The site on this glutaredoxin domain-containing protein from Salpingoecidae posed a problem of mixed chemistry. Lysines and arginines shared the surface with aspartates, exposed tyrosine, proline and phenylalanine rings, and stretches of loop backbone, and an antibody Fv had to accommodate them together. All structures and binding effects were evaluated in silico, and none was measured.

Target sequence: MGQYLSAGSSDNTTNNMSANAIVQSAITNNDLMVFSKSYCPFCTQAKRELSQAGLEYNVIELDQGAVSYDGQEAEGSDVQGIIKSQYKHRTVPAVFVKGKLLGGCDDTVAAIRNGKLKEMLA

Starting Fv: VH: EVQLVESGGGLVQPGGSLRLSCAASGFTIKGGLIHWVRQAPGKGLEWVASISDLVGLKSYADSVKGRFTISADTSKNTAYLQMNSLRAEDTAVYYCARLAFDSDSEDEDDEDDDDYWGQGTLVTVSS VL: DIQMTQSPSSLSASVGDRVTITCRASQSIDDDLAWYQQKPGKAPKLLIYSASSLQSGVPSRFSGSRSGTDFTLTISSLQPEDFATYYCQQSDSLPFTFGQGTKVEIK

A model of the two together, with the target as the first chain:
Amino acid sequence: MGQYLSAGSSDNTTNNMSANAIVQSAITNNDLMVFSKSYCPFCTQAKRELSQAGLEYNVIELDQGAVSYDGQEAEGSDVQGIIKSQYKHRTVPAVFVKGKLLGGCDDTVAAIRNGKLKEMLA
Amino acid sequence: EVQLVESGGGLVQPGGSLRLSCAASGFTIKGGLIHWVRQAPGKGLEWVASISDLVGLKSYADSVKGRFTISADTSKNTAYLQMNSLRAEDTAVYYCARLAFDSDSEDEDDEDDDDYWGQGTLVTVSS
Amino acid sequence: DIQMTQSPSSLSASVGDRVTITCRASQSIDDDLAWYQQKPGKAPKLLIYSASSLQSGVPSRFSGSRSGTDFTLTISSLQPEDFATYYCQQSDSLPFTFGQGTKVEIK
């Protein structure tokens, strides 16, 4: 599995390696993974919609300083930086289904409503 | 056209109260965040509070927590800042704003929504 | 809280000069950095978002760049309408914080 980023993230290489490890572990270990900011209303909406659909998901909050996950530690902003550069998704929420980017809040709600999200989880 | 208009500023003694209004047109305040940002005379900008009525989120700067209350009335498309126990250091021009970084990313065709700021309302807290 | 240290606090320049203003974040904020212009008696106006993206309607003489936690606003050829105060602002996490401002004055 490719763990390292392109040249666009040249500063603080150790943080980028740890942040990338966190992203890859989180999306691999969880069938539904949500990267979120606690102040973001679209993040709150997406989480509520997933809960109302009866789906289990895990959350990493990116705006609470350092993130510890699976033995790795990195700043939440660096974790989001990996998602921006590797998955070309610049905003929150960033929702992953079985290791693949689904999208943001609108993408998640649409996938719940049309049945695609449950299909992706099967 | 998006427009934000503040009102309710004025002169008040320490310990007093004021209620600021932020009337929005050209968009519905129910969606993303509405912010209050203040600027003391000759000083920089300080974020004060935010509300999203969509999901019931309210946030406050530590300097105002417990004294200020942000709210919204979606039927009037208006946000409010209730300021109690006012202090001299609360003297500032108060702006309401909708900031571009609050936009839903799934609309990438026009995802570079602009900031929208009111013209500000002056609050003076003085004996 | 994330502190934004802006430098210089003021500068004097002539029309046509290249102007550079810097802003340092106290911790990583990735590219969640905006630059604002403010003229006396007016609300701030967004110039640059996401560290380097030019807002629609803003002249191309304005540009932004990032190196780690150091951010730079550049005005390539200063115009009379650019004499103003400039602020950086981070949107990574609450509280959202601004630099203290840089006043650009006519020499």

Binder residues are marked HC or LC for the heavy or light chain and numbered sequentially along each, without an antibody numbering scheme. Unmarked residues belong to the target. Each mutant was built on and compared with the incumbent, the best design up to that point.

Per the model, binding with lysine in place of LC Asp32 moved sharply downward from the starting design. This CDR-L1 aspartate had formed salt bridges with Lys37 and Lys84. The mutant gave no reliable pose to inspect, but a positive charge between those lysines presumably turned attraction into repulsion.

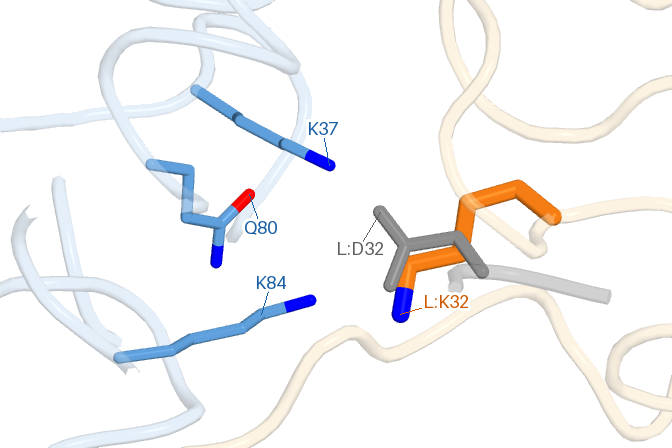
Lysine in place of LC Asp32 near Lys37, Gln80 and Lys84, with the old side chain gray, the new one orange and target residues blue. The close-ups each come from a single predicted structure, whose polar contacts are dashed; some don't hold up in repeat predictions, and the text doesn't count them.

If the binder carried asparagine in place of HC Leu57, it was expected to bind far less strongly. The leucine, in CDR-H2, had rested against Tyr39 and Pro41, and the mutant could not be placed with confidence. Asparagine is similar in size but polar, which suggested that these rings needed a hydrophobic partner.

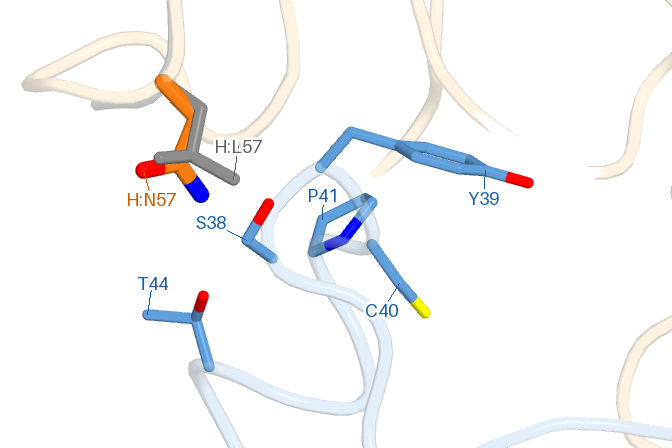
Asparagine in place of HC Leu57, laid onto the earlier pose beside Tyr39, Pro41 and Thr44.

When glutamine in place of HC Leu54 and methionine in place of LC Ser93 were introduced together, predicted binding was weakened. In CDR-H2, the leucine had only grazed Gln45, and the glutamine merely brushed Pro41, Gln45 and Arg48. In CDR-L3, methionine lay against Asp63 as serine had. The contacts did not explain the loss or assign it to either mutation.

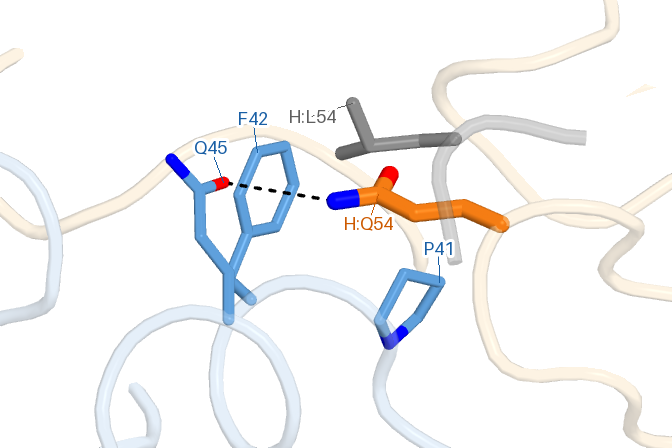
Glutamine in place of HC Leu54, with Pro41, Phe42 and Gln45.

Modelled binding with asparagine in place of HC Leu33 and glutamate in place of LC Asp92 moved far below the incumbent's. The CDR-H1 leucine had covered Tyr39 and Pro41, while the CDR-L3 aspartate had held Lys37 by a salt bridge and a backbone hydrogen bond. No dependable pose emerged. Lost hydrophobic cover, a longer acid that fitted poorly, or both could have been responsible.

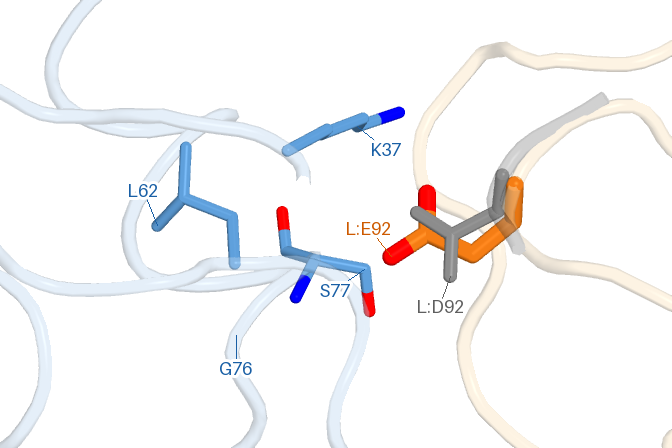
Glutamate in place of LC Asp92, laid onto the earlier pose among Lys37, Leu62, Gly76 and Ser77.

With valine in place of LC Leu94, the binder was predicted to bind about as strongly. Both side chains met Tyr39 from CDR-L3, so the shorter hydrocarbon apparently sufficed. With no gain, the leucine stayed.

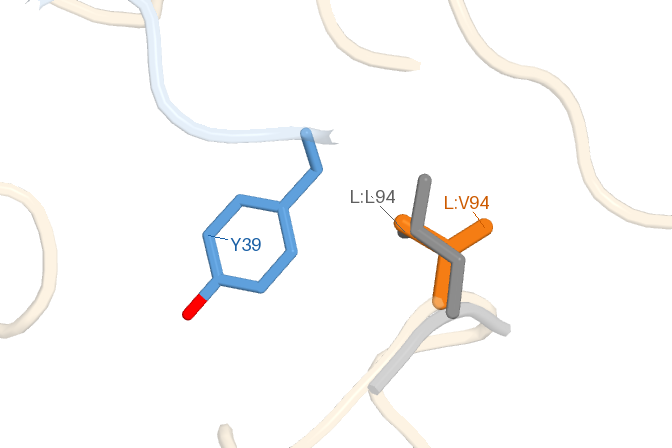
Valine in place of LC Leu94, next to Tyr39.

When glycine was introduced in place of LC Ser93, computed binding was greatly weakened. The serine had sat against Asp63, and the mutant's pose was too uncertain to read. Glycine removes the side chain and frees the backbone, so it may have loosened a loop whose neighboring residues engaged Lys37 and Tyr39.

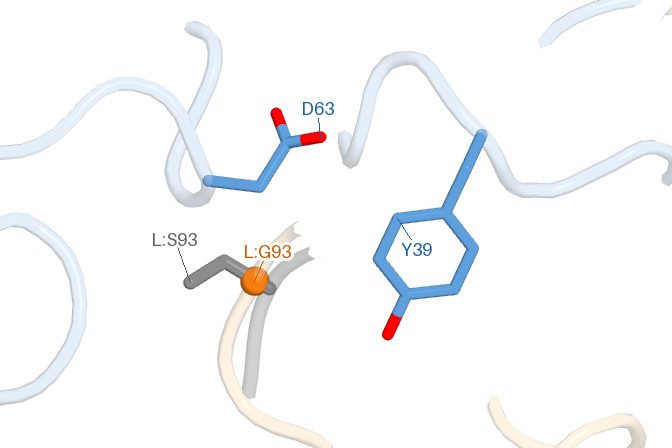
Glycine in place of LC Ser93, with Tyr39 and Asp63.

Per the model, binding with isoleucine in place of HC Asp102 and threonine in place of LC Asp30 moved downward. The CDR-H3 aspartate had scarcely reached Phe42, whereas isoleucine settled against Tyr39. In CDR-L1, threonine kept the contact with Ser77 but replaced a salt bridge to Lys84 with a hydrogen bond. Losing that charge pair was a plausible cost, although neither mutation was tested alone.

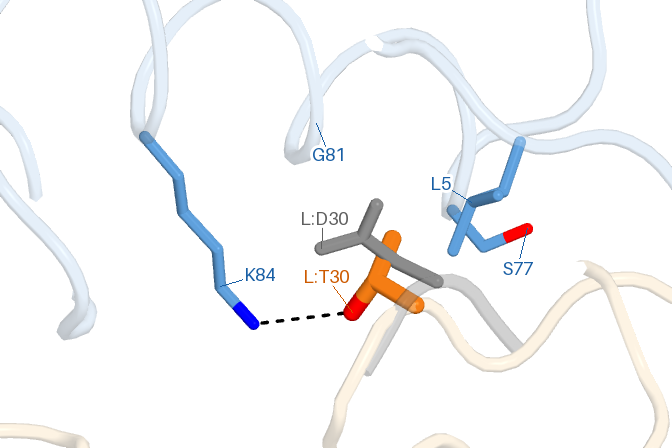
Threonine in place of LC Asp30, with Ser77, Gly81 and Lys84.

If the binder took isoleucine in place of HC Leu54 and glycine in place of LC Asp92, it was expected to bind much less strongly. The leucine had been marginal, just reaching Gln45, while the aspartate had paired with Lys37. Glycine gave up that salt bridge with no side chain to compensate, making it the likelier cause, but the paired mutations and the lack of a trustworthy pose left this unproven.

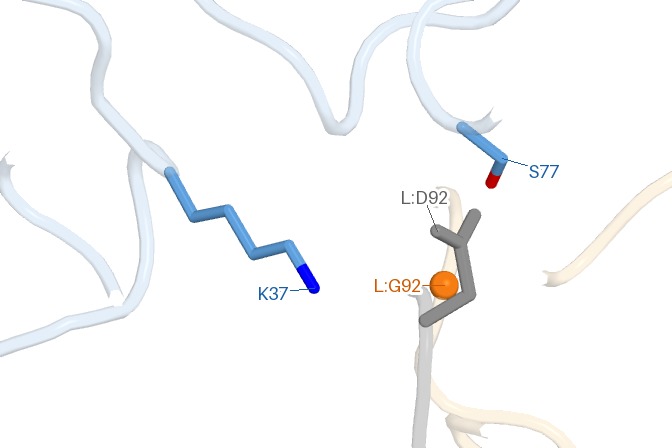
Glycine in place of LC Asp92, with Lys37 and Ser77.

When phenylalanine was introduced in place of LC Asp92, predicted binding was improved. The salt bridge to Lys37 gave way to a ring lying against Lys37, Leu62, Asp63, Gly76 and Ser77. Leucine, glycine and the hydrocarbon stem of lysine all offer surface to an aromatic ring, and covering this patch seemed to be worth more than the charge pair. This mutant became the incumbent.

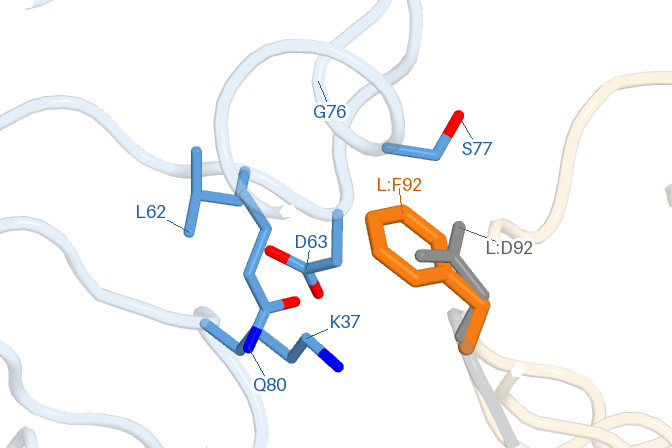
Phenylalanine in place of LC Asp92, among Lys37, Leu62, Asp63, Gly76 and Ser77.

Modelled binding with tyrosine in place of LC Phe92 moved downward relative to the new incumbent. The ring still met Leu62, Asp63, Gly76 and Ser77 but no longer packed against Lys37. Tyrosine hydrogen-bonded to the backbone of Leu62 and Ser77, and through its own backbone to Lys37 and Tyr39. Those bonds perhaps failed to repay the cost of stripping water from the hydroxyl and shifting the ring. Phenylalanine was retained.

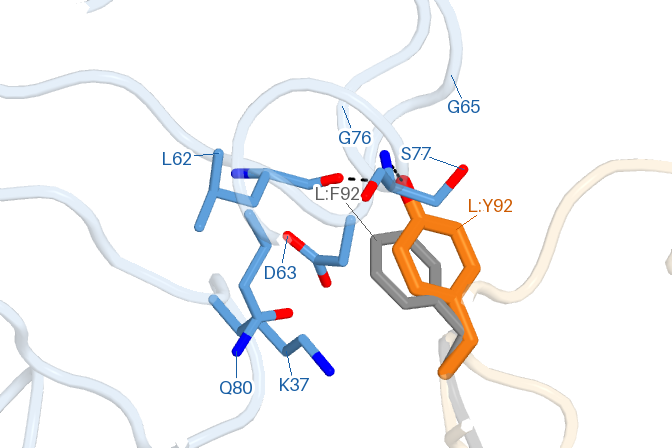
Tyrosine in place of LC Phe92, among Lys37, Leu62, Asp63, Gly76 and Ser77.

With valine in place of HC Ser103, the binder was predicted to bind about as strongly. This CDR-H3 position exchanged a glancing contact with Thr91 for an equally faint one with Phe42. The added hydrophobic bulk apparently found little to cover, and the mutation was not kept.

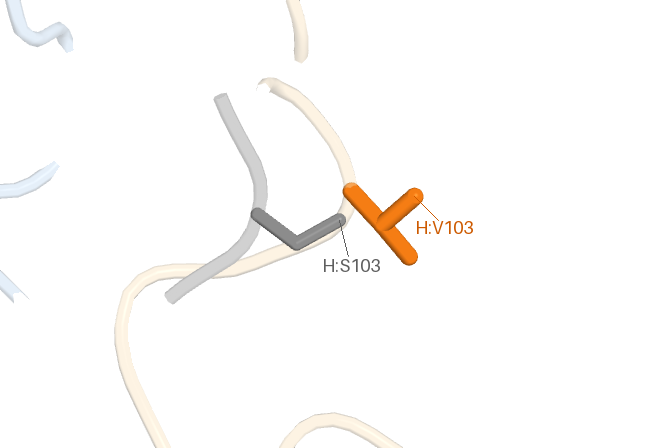
Valine in place of HC Ser103, with no target residue close enough to be drawn.

When arginine was introduced in place of LC Ser53, computed binding was improved. The CDR-L2 serine had made no consistent contact, whereas arginine lay against Arg90 despite their like charges. Flat guanidinium groups can stack, and LC Asp31, already paired with Arg90, may have eased the repulsion. HC Glu106 also gained hydrogen bonds to the Arg90 backbone and to the backbone and side chain of Thr91, so part of the benefit may have been indirect. The arginine was carried forward.

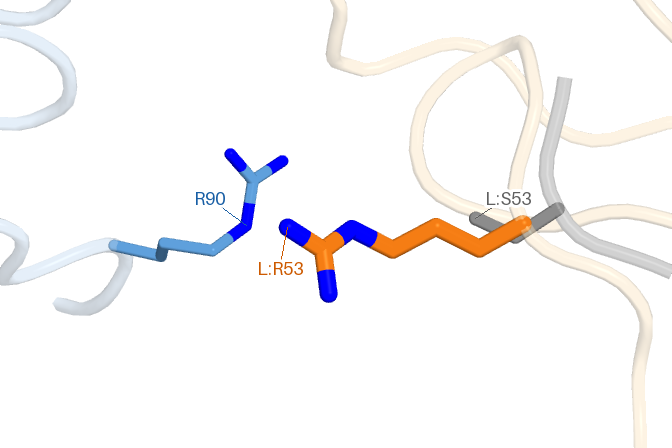
Arginine in place of LC Ser53, beside Arg90.

Per the model, binding with serine in place of HC Gly32 and glycine in place of HC Ser103 moved upward. HC position 32, in CDR-H1, only skimmed Pro41 before and after. HC position 103 went from brushing Phe42 and Thr91 to brushing Cys40, Phe42 and Val92. The clearer changes lay nearby: HC Asp104 moved from Phe42 to Thr91 and away from the like charge of Asp106, HC Ser105 took up Phe42, and HC Glu106 lost its bond to the Arg90 backbone. Glycine may have let CDR-H3 settle differently, but neither mutation could be credited alone. Both entered the incumbent.

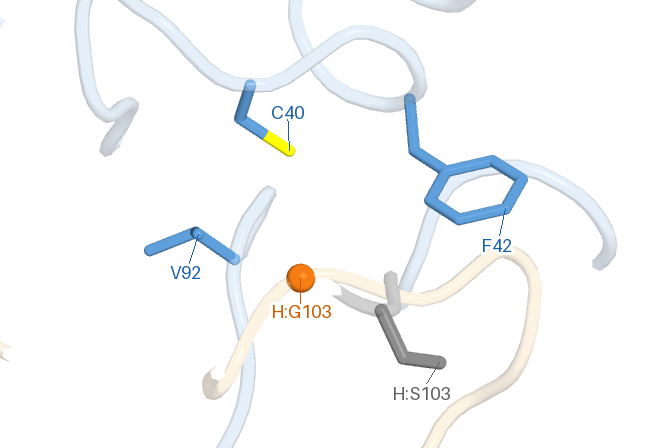
Glycine in place of HC Ser103 near Cys40, Phe42 and Val92, with the old binder laid onto the new pose.

If the binder carried proline in place of HC Glu106, it was expected to bind about as strongly. Proline removed an acid close to Asp106 and made contact with Phe42 and Cys105. However, HC Asp104 now approached Asp106, and HC Val55 lost its contact with Tyr39. Gains and losses may have cancelled, and the glutamate stayed.

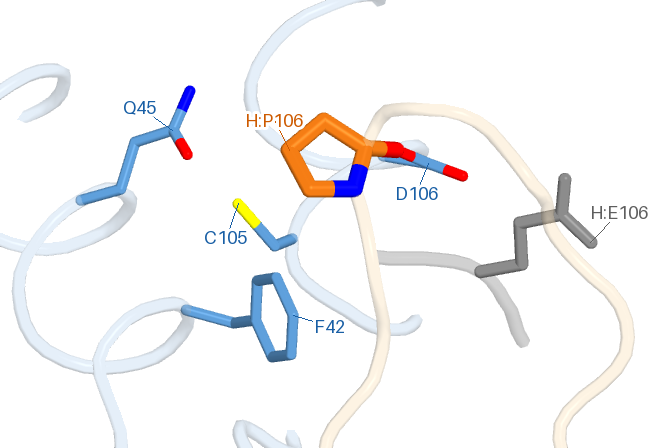
Proline in place of HC Glu106 near Phe42, Cys105 and Asp106, with the old binder laid onto the new pose.

When leucine in place of LC Ile29 and glutamate in place of LC Phe92 were introduced, predicted binding was severely weakened. LC position 29, in CDR-L1, hardly reached Ser77 in either form. Glutamate restored a salt bridge to Lys37 and kept the Ser77 contact and a backbone bond to Tyr39, but left Leu62, Asp63 and Gly76 uncovered. HC Asp104 also slipped from Thr91 back to Phe42. Losing the ring was the likeliest cause, though the leucine could have contributed.

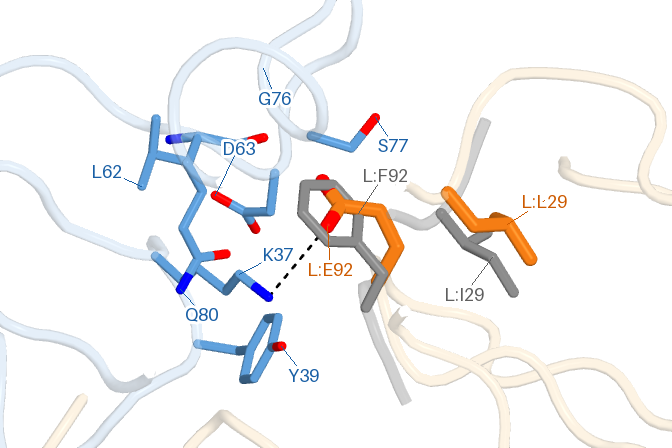
Glutamate in place of LC Phe92 and leucine in place of LC Ile29, with Lys37, Tyr39, Leu62, Asp63, Gly76 and Ser77.

Modelled binding with glycine in place of HC Ser105 moved neither up nor down to any real degree. The CDR-H3 serine had lain against Phe42 and Asp106, hydrogen-bonding to the latter through both backbone and side chain. Glycine instead made a backbone bond to Thr91, while HC Val55 lost Tyr39 and LC Phe92 lost Gly76. The contacts did not explain why so much change cost so little. The serine was kept.

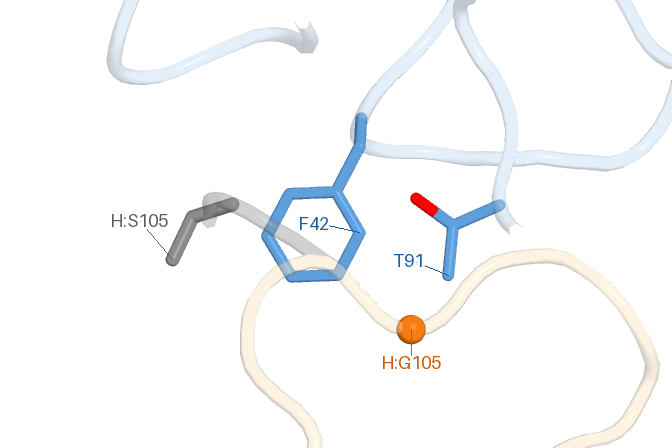
Glycine in place of HC Ser105 near Phe42 and Thr91, with the old binder laid onto the new pose.

The best design overall combined LC Phe92, LC Arg53, HC Ser32 and HC Gly103. It was predicted to bind far more strongly than the starting Fv, with a confidently modelled interface.

Final Fv: VH: EVQLVESGGGLVQPGGSLRLSCAASGFTIKGSLIHWVRQAPGKGLEWVASISDLVGLKSYADSVKGRFTISADTSKNTAYLQMNSLRAEDTAVYYCARLAFDGDSEDEDDEDDDDYWGQGTLVTVSS VL: DIQMTQSPSSLSASVGDRVTITCRASQSIDDDLAWYQQKPGKAPKLLIYSASRLQSGVPSRFSGSRSGTDFTLTISSLQPEDFATYYCQQSFSLPFTFGQGTKVEIK

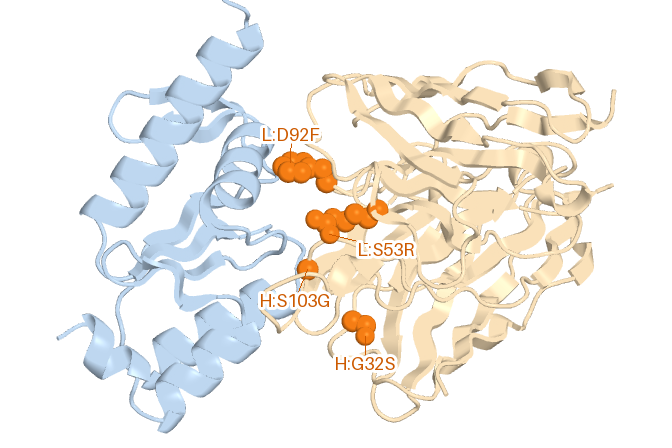
The final complex, with the target pale blue, the binder pale orange and side chains that differ from the start shown as orange spheres.

Taken together, the predictions favored hydrophobic cover over Tyr39 and Pro41, supplied in the final design by HC Leu33, HC Leu54, HC Val55, HC Leu57, HC Phe101, LC Leu94 and LC Phe96. They favored acids facing Lys37, Lys84 and Arg90, notably LC Asp32 and, on less direct evidence, LC Asp30 and LC Asp31. HC Asp102 also came to pair with Lys37. At LC position 92 they preferred a plain aromatic ring spanning Lys37, Leu62 and Gly76 to either aspartate or tyrosine, and at LC position 53 an arginine alongside Arg90.

CDR-H3 did best in the model with HC Gly103, accompanied by HC Ser32 in CDR-H1, in a pose where HC Asp102 and HC Asp104 made backbone bonds to Val92. HC positions 105 and 106 and LC position 94 tolerated the substitutions tried. The predictions argued against a positive charge at LC position 32, a polar amide at HC position 57, glycine at LC position 93, and giving up the ring at LC position 92 for an extra salt bridge.